Scientist: The target is archaeal translation initiation factor 1A: MVMPGDGQLFGKVIKLVGGDNIIVKCTDGKVRTCRIRGKIKRRMWIRDNDLVLIAPWDFQSDKADIIWRYIAAHAEKIKQDGHLTGLEV

The starting binder is: DKFIILELEEILSYLESQGDDENGNVELFLEFMIVMFREAAKIDPEAFRDFLRFIKPYPEKDGDIIVPKREFKRLLRKIIRKLKRKIAQQ

Predicted complex (target, then binder):
Amino acid sequence: MVMPGDGQLFGKVIKLVGGDNIIVKCTDGKVRTCRIRGKIKRRMWIRDNDLVLIAPWDFQSDKADIIWRYIAAHAEKIKQDGHLTGLEV
Amino acid sequence: DKFIILELEEILSYLESQGDDENGNVELFLEFMIVMFREAAKIDPEAFRDFLRFIKPYPEKDGDIIVPKREFKRLLRKIIRKLKRKIAQQ
């Protein structure tokens, strides 16, 4: 199961806003405008409320790239392991 | 548990929504597809074997495989039906 490396965070997709942009609430409390690399969008079928792995941009931390999308079973395990504290409302 | 059936149904619905290009191709991210079908195999072990057999004739390039859309939709329908049957038997 893919886990965050240095500087990477979990996030929950709030809204797909057109083009390659997705609004994501991240485990550090920030809401970021995230870019989807072109292949990732069509390869992982990202939807509202999905759990994603994000990499914030250097020197522009209000933006990030989405690098992975978790299937529901994996997202549930990550939640149960206590990694999503602060995302659950 | 049943989450994987919903995930597979959403992919099938997306592919069906692309209109009438039955002869088109779809590019699959192999690492992600393996995760999907390994999860499906928890309900029906044949699901992963069926996926591996399906992709065998299509070469992998840089983590992707390109497969016929019609044939991939057919695989999804088969696996979803079998998963639902297995759940109904429990």

Colleague: All structures and effects on binding here are computed predictions, not measurements.

Scientist: Is binding gained or reduced with tryptophan in place of the binder's Phe29 and leucine in place of Val35?

Colleague: Greatly reduced, in the prediction. Phe29 lies against the target's Arg43, Met44 and Trp68, and Val35 against its Trp68 and Ile71. The larger replacements may crowd this patch, but no reliable pose emerges. The starting design remains the reference.

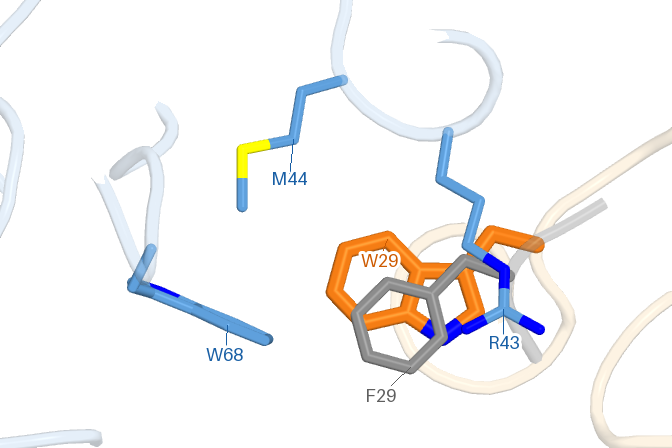
Tryptophan in place of Phe29 near the target's Arg43, Met44 and Trp68, with old side chains gray, new ones orange and target residues blue. The close-ups each come from a single predicted structure, whose polar contacts are dashed; only those that persist from model to model count as bonds in the text.

Scientist: What is expected with tryptophan in place of Val35 and histidine in place of Glu39?

Colleague: Binding is likely much impaired relative to the reference. Both original residues touch the target's Ile71 from the binder's second helix. The rings may fit poorly, though the placement is too uncertain to tell.

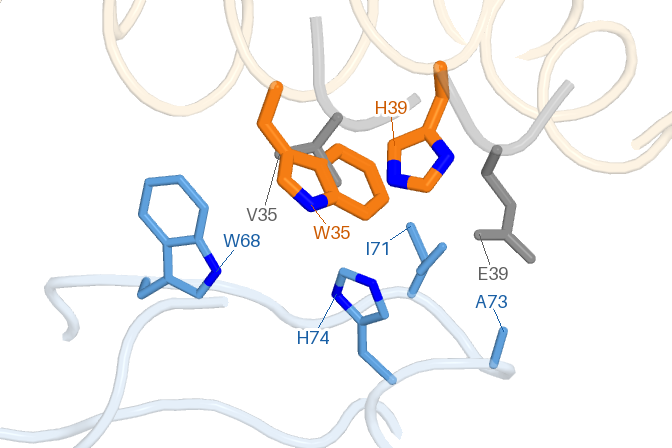
Tryptophan in place of Val35 and histidine in place of Glu39, near the target's Trp68, Ile71, Ala73 and His74.

Scientist: Does the design with tyrosine in place of Glu7 and aspartate in place of Glu27 hold on more tightly?

Colleague: Seemingly not; its predicted grip loosens sharply. Glu7 forms a salt bridge with the target's Arg69 and a hydrogen bond to its Ala72 backbone, while Glu27 pairs with its Arg42. Tyrosine removes a charge and aspartate shortens the reach, so either could matter. The new pose is unreliable.

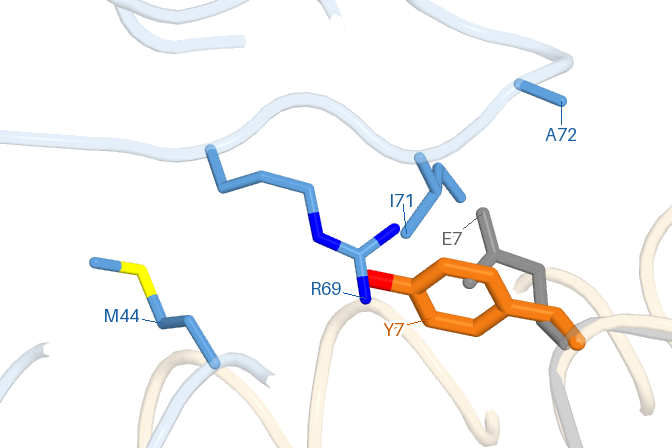
Tyrosine in place of Glu7, laid onto the earlier pose, near the target's Arg69, Ile71 and Ala72.

Scientist: Could leucine in place of Phe3 give a tighter hold?

Colleague: Yes, a tighter hold is predicted. Both side chains rest on the target's Ala72 from the start of the binder's first helix, so the contacts leave the gain unexplained. This design becomes the reference.

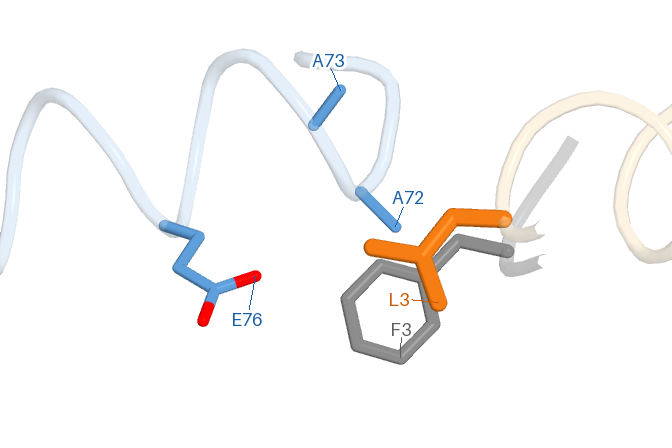
Leucine in place of Phe3, near the target's Ala72 and Ala73.

Scientist: Is binding gained or reduced with glutamate in place of Gln18?

Colleague: Neither; it's predicted to stay about the same. Neither side chain makes lasting contact with the target, so the new charge has no steady partner. The reference keeps glutamine.

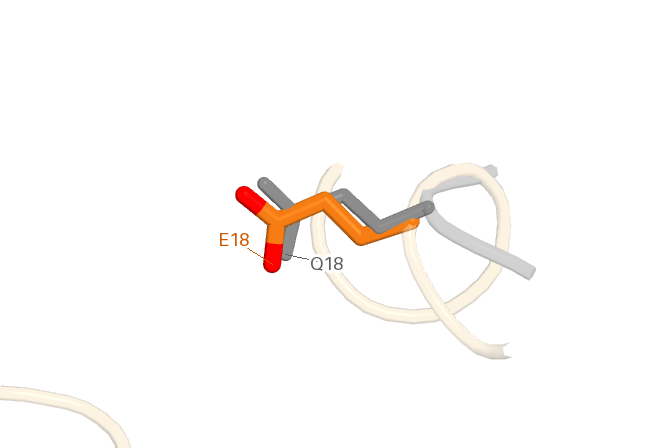
Glutamate in place of Gln18, with no target residue close enough to be drawn.

Scientist: What is the expected outcome of alanine in place of Ile4 and lysine in place of Phe29?

Colleague: Likely far weaker binding than the reference. Ile4 only grazes the target's Ile71, whereas Phe29 nestles against its Arg42, Met44 and Trp68. Trading that ring for a positive charge near arginines is a plausible cause, but the changes come together and yield no dependable pose.

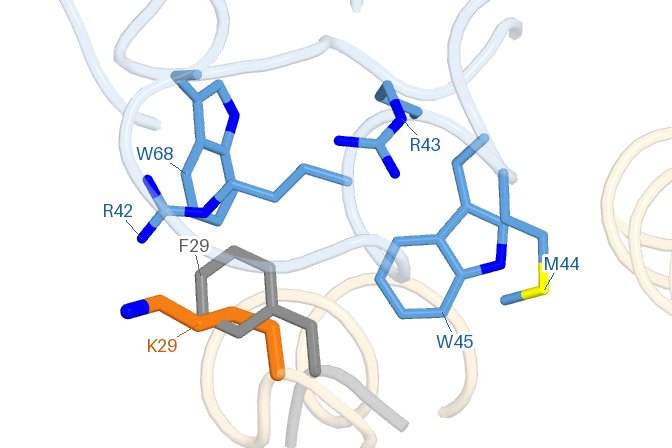
Lysine in place of Phe29, near the target's Arg42, Met44 and Trp68.

Scientist: Does the design with arginine in place of Glu10 and glutamate in place of Gln18 hold on more tightly?

Colleague: Seemingly yes, in the prediction. Glu10 pairs with the target's Arg47. Arg10 instead bridges to the target's Asp50, hydrogen-bonds to its Trp45 backbone and lies along its Arg47, which may offset the like charges of Arg47 and Arg69 nearby. The binder's Glu39 also gains a hydrogen bond to the target's His74.

Scientist: And position 18?

Colleague: Glu18 makes little difference alone, but here it pairs with the target's Arg42, so both changes may contribute. Both enter the reference.

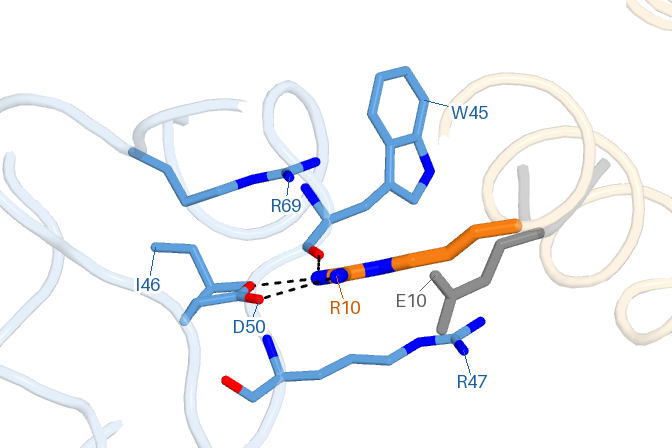
Arginine in place of Glu10, near the target's Trp45, Arg47, Asp50 and Arg69.

Scientist: Could aspartate in place of both Tyr14 and Glu27 give a tighter hold?

Colleague: Yes, the modelled hold is tighter. Tyr14 simply leans on the target's Trp45. Asp14 keeps that contact, adds a hydrogen bond to it and forms a salt bridge with the target's Arg43. Position 27 only brushes the target before and after. An acid plausibly suits this arginine-rich loop, though neither change is isolated. Both carry forward.

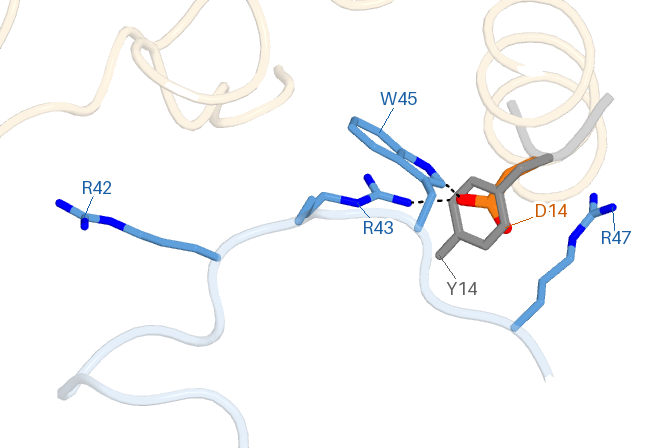
Aspartate in place of Tyr14, near the target's Arg43 and Trp45.

Scientist: Is binding gained or reduced with alanine in place of Phe32?

Colleague: Sharply reduced, as computed. From the second helix, Phe32 reaches the target's Met44, Trp45, Trp68, Arg69 and Ile71; alanine retains only Trp68. The binder's Glu7 also loses its backbone partner. New contacts at the binder's Val26 and Asp27 apparently cannot make up for the missing central ring.

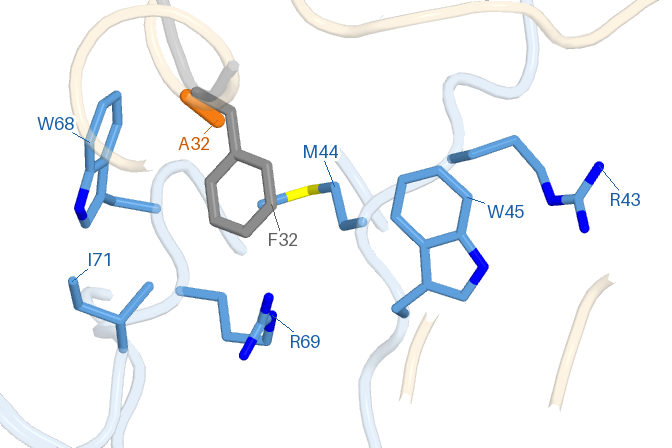
Alanine in place of Phe32, near the target's Met44, Trp45, Trp68, Arg69 and Ile71.

Scientist: What is expected with alanine in place of Val26 and proline in place of Asp64?

Colleague: Binding is likely impaired relative to the reference. Val26 skims the target's Arg43 and Asp64 pairs with its Arg42; neither replacement keeps steady contact. The binder's Asp14 also trades its bonds with the target's Arg43 and Trp45 for one with Arg47. Proline could distort the binder's second strand as well as remove a charge, but the changes cannot be separated.

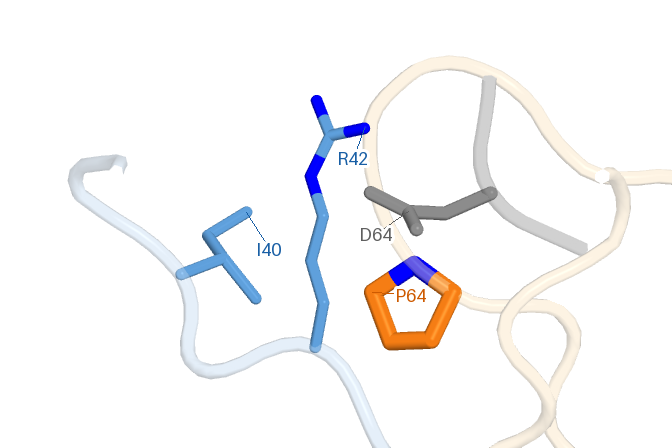
Proline in place of Asp64, near the target's Ile40 and Arg42.

Scientist: Does the design with leucine in place of Phe29 and arginine in place of Glu31 hold on more tightly?

Colleague: Seemingly not; its modelled grip loosens. Leu29 keeps the target's Met44 but loses its Arg42 and Trp68. Arg31 touches that Trp68 as glutamate does, and the binder's Asp14 again switches partners. Reduced packing, added positive charge or both could be responsible.

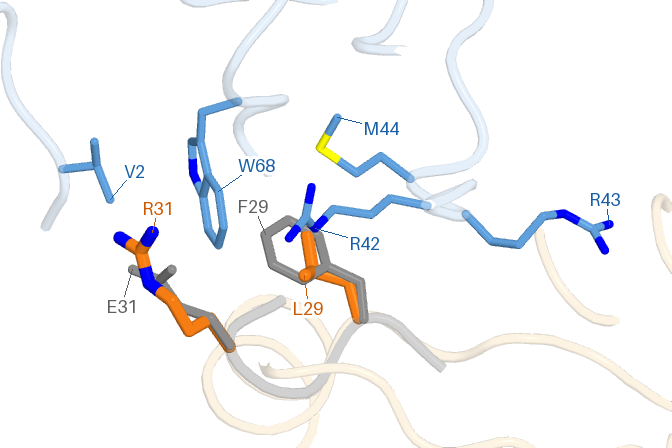
Leucine in place of Phe29 and arginine in place of Glu31, near the target's Arg42, Met44 and Trp68.

Scientist: Could glutamine in place of Met33 give a tighter hold?

Colleague: No, a looser hold is predicted. Methionine sits against the target's Trp45, while glutamine only grazes it and Arg43. The binder's Glu7 and Asp14 lose hydrogen bonds too. A nonpolar side chain seems to suit that tryptophan better here than an amide.

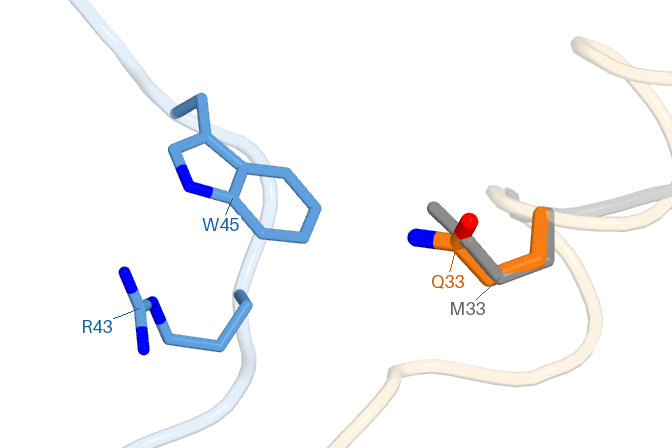
Glutamine in place of Met33, near the target's Arg43 and Trp45.

Scientist: Is binding gained or reduced with phenylalanine in place of Leu28 and leucine in place of Phe29?

Colleague: Heavily reduced, by the prediction. Phe28 presses on the target's Trp45, which Leu28 hardly reaches. Leu29 keeps the ring's partners and adds a backbone hydrogen bond with the target's Arg43. These contacts do not explain the loss.

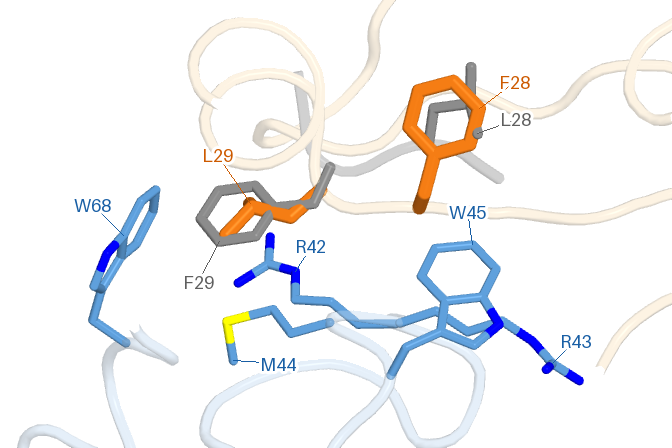
Phenylalanine in place of Leu28 and leucine in place of Phe29, near the target's Arg43, Met44, Trp45 and Trp68.

Scientist: What is expected with phenylalanine in place of Leu28 and methionine in place of Phe29?

Colleague: Likely much weaker binding than the reference. Met29 retains only the target's Trp68. Phe28 settles against its Arg43 and Trp45, while the binder's Phe32 loses that Trp45 and Asp14 loses its salt bridge. The new ring may displace useful contacts, but it never appears without a change at 29.

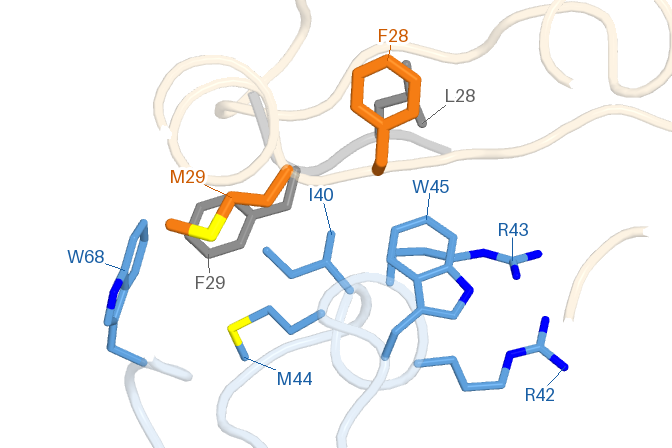
Phenylalanine in place of Leu28 and methionine in place of Phe29, near the target's Arg43, Trp45 and Trp68.

Scientist: Does the design with asparagine in place of Phe29 and leucine in place of Ile87 hold on more tightly?

Colleague: Seemingly not; the computed grip is far looser. Asn29 keeps the target's Arg42 but loses its Met44 and Trp68, and the binder's Glu7 and Asp14 lose hydrogen bonds. Position 87 has no steady target contact either way, so the small, polar asparagine is the likelier cause.

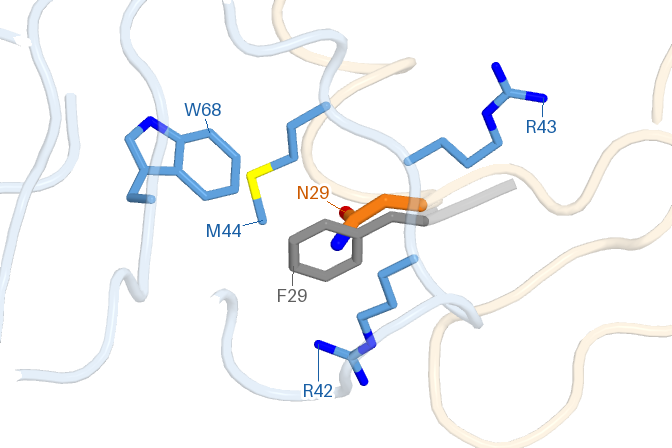
Asparagine in place of Phe29, near the target's Arg42, Met44 and Trp68.

Scientist: Could histidine in place of Phe32 give a tighter hold?

Colleague: No, the predicted hold is looser, though less so than with alanine. Histidine keeps the target's Met44, Trp68 and Arg69 and hydrogen-bonds to the Arg69 backbone, but loses Trp45 and Ile71. Broad nonpolar coverage seems worth more here than that bond.

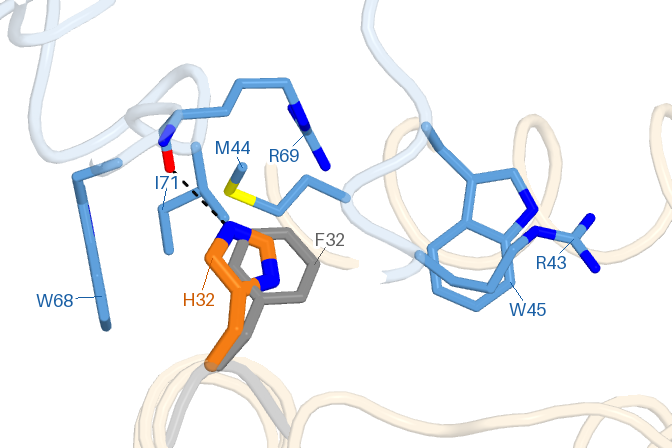
Histidine in place of Phe32, near the target's Met44, Trp45, Trp68, Arg69 and Ile71.

Scientist: Which design is best overall?

Colleague: The one carrying Leu3, Arg10, Asp14, Glu18 and Asp27, with a confidently modelled interface and far better predicted binding than the start: DKLIILELERILSDLESEGDDENGNVDLFLEFMIVMFREAAKIDPEAFRDFLRFIKPYPEKDGDIIVPKREFKRLLRKIIRKLKRKIAQQ

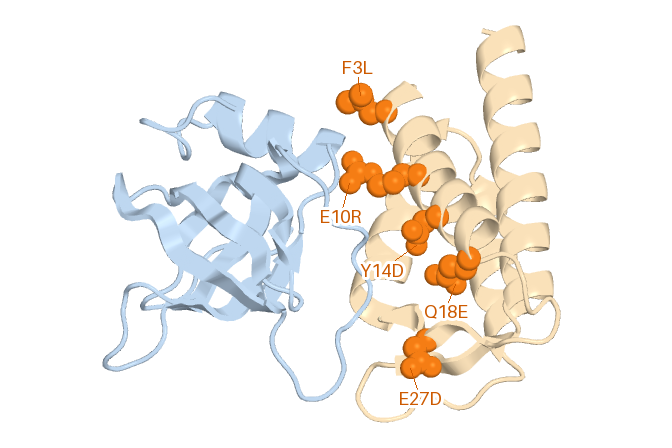
The final complex, with the target pale blue, the binder pale orange and side chains that differ from the start as orange spheres.

Scientist: What does this target want from a binder?

Colleague: The predictions favor a nonpolar center over the target's Met44, Trp45, Trp68 and Ile71, supplied by the binder's Phe29, Phe32 and Met33, with leucine at 3 against the target's Ala72. Single changes support Leu3, Phe32 and Met33. Every design replacing Phe29 fares worse, though each carries another change.

Around that center, they favor binder acids facing the target's arginines: Glu7 with Arg69, Asp14 and Glu18 with Arg43 in the final pose, and Asp64 with Arg42. The binder's Arg10 supplies the opposite charge, reaching the target's Asp50.

They disfavor a small or polar side chain at binder position 32 and an amide at 33. Less certainly, since these come from paired changes, they argue against extra bulk at 28 or 35 and against removing the acids at 7 and 64.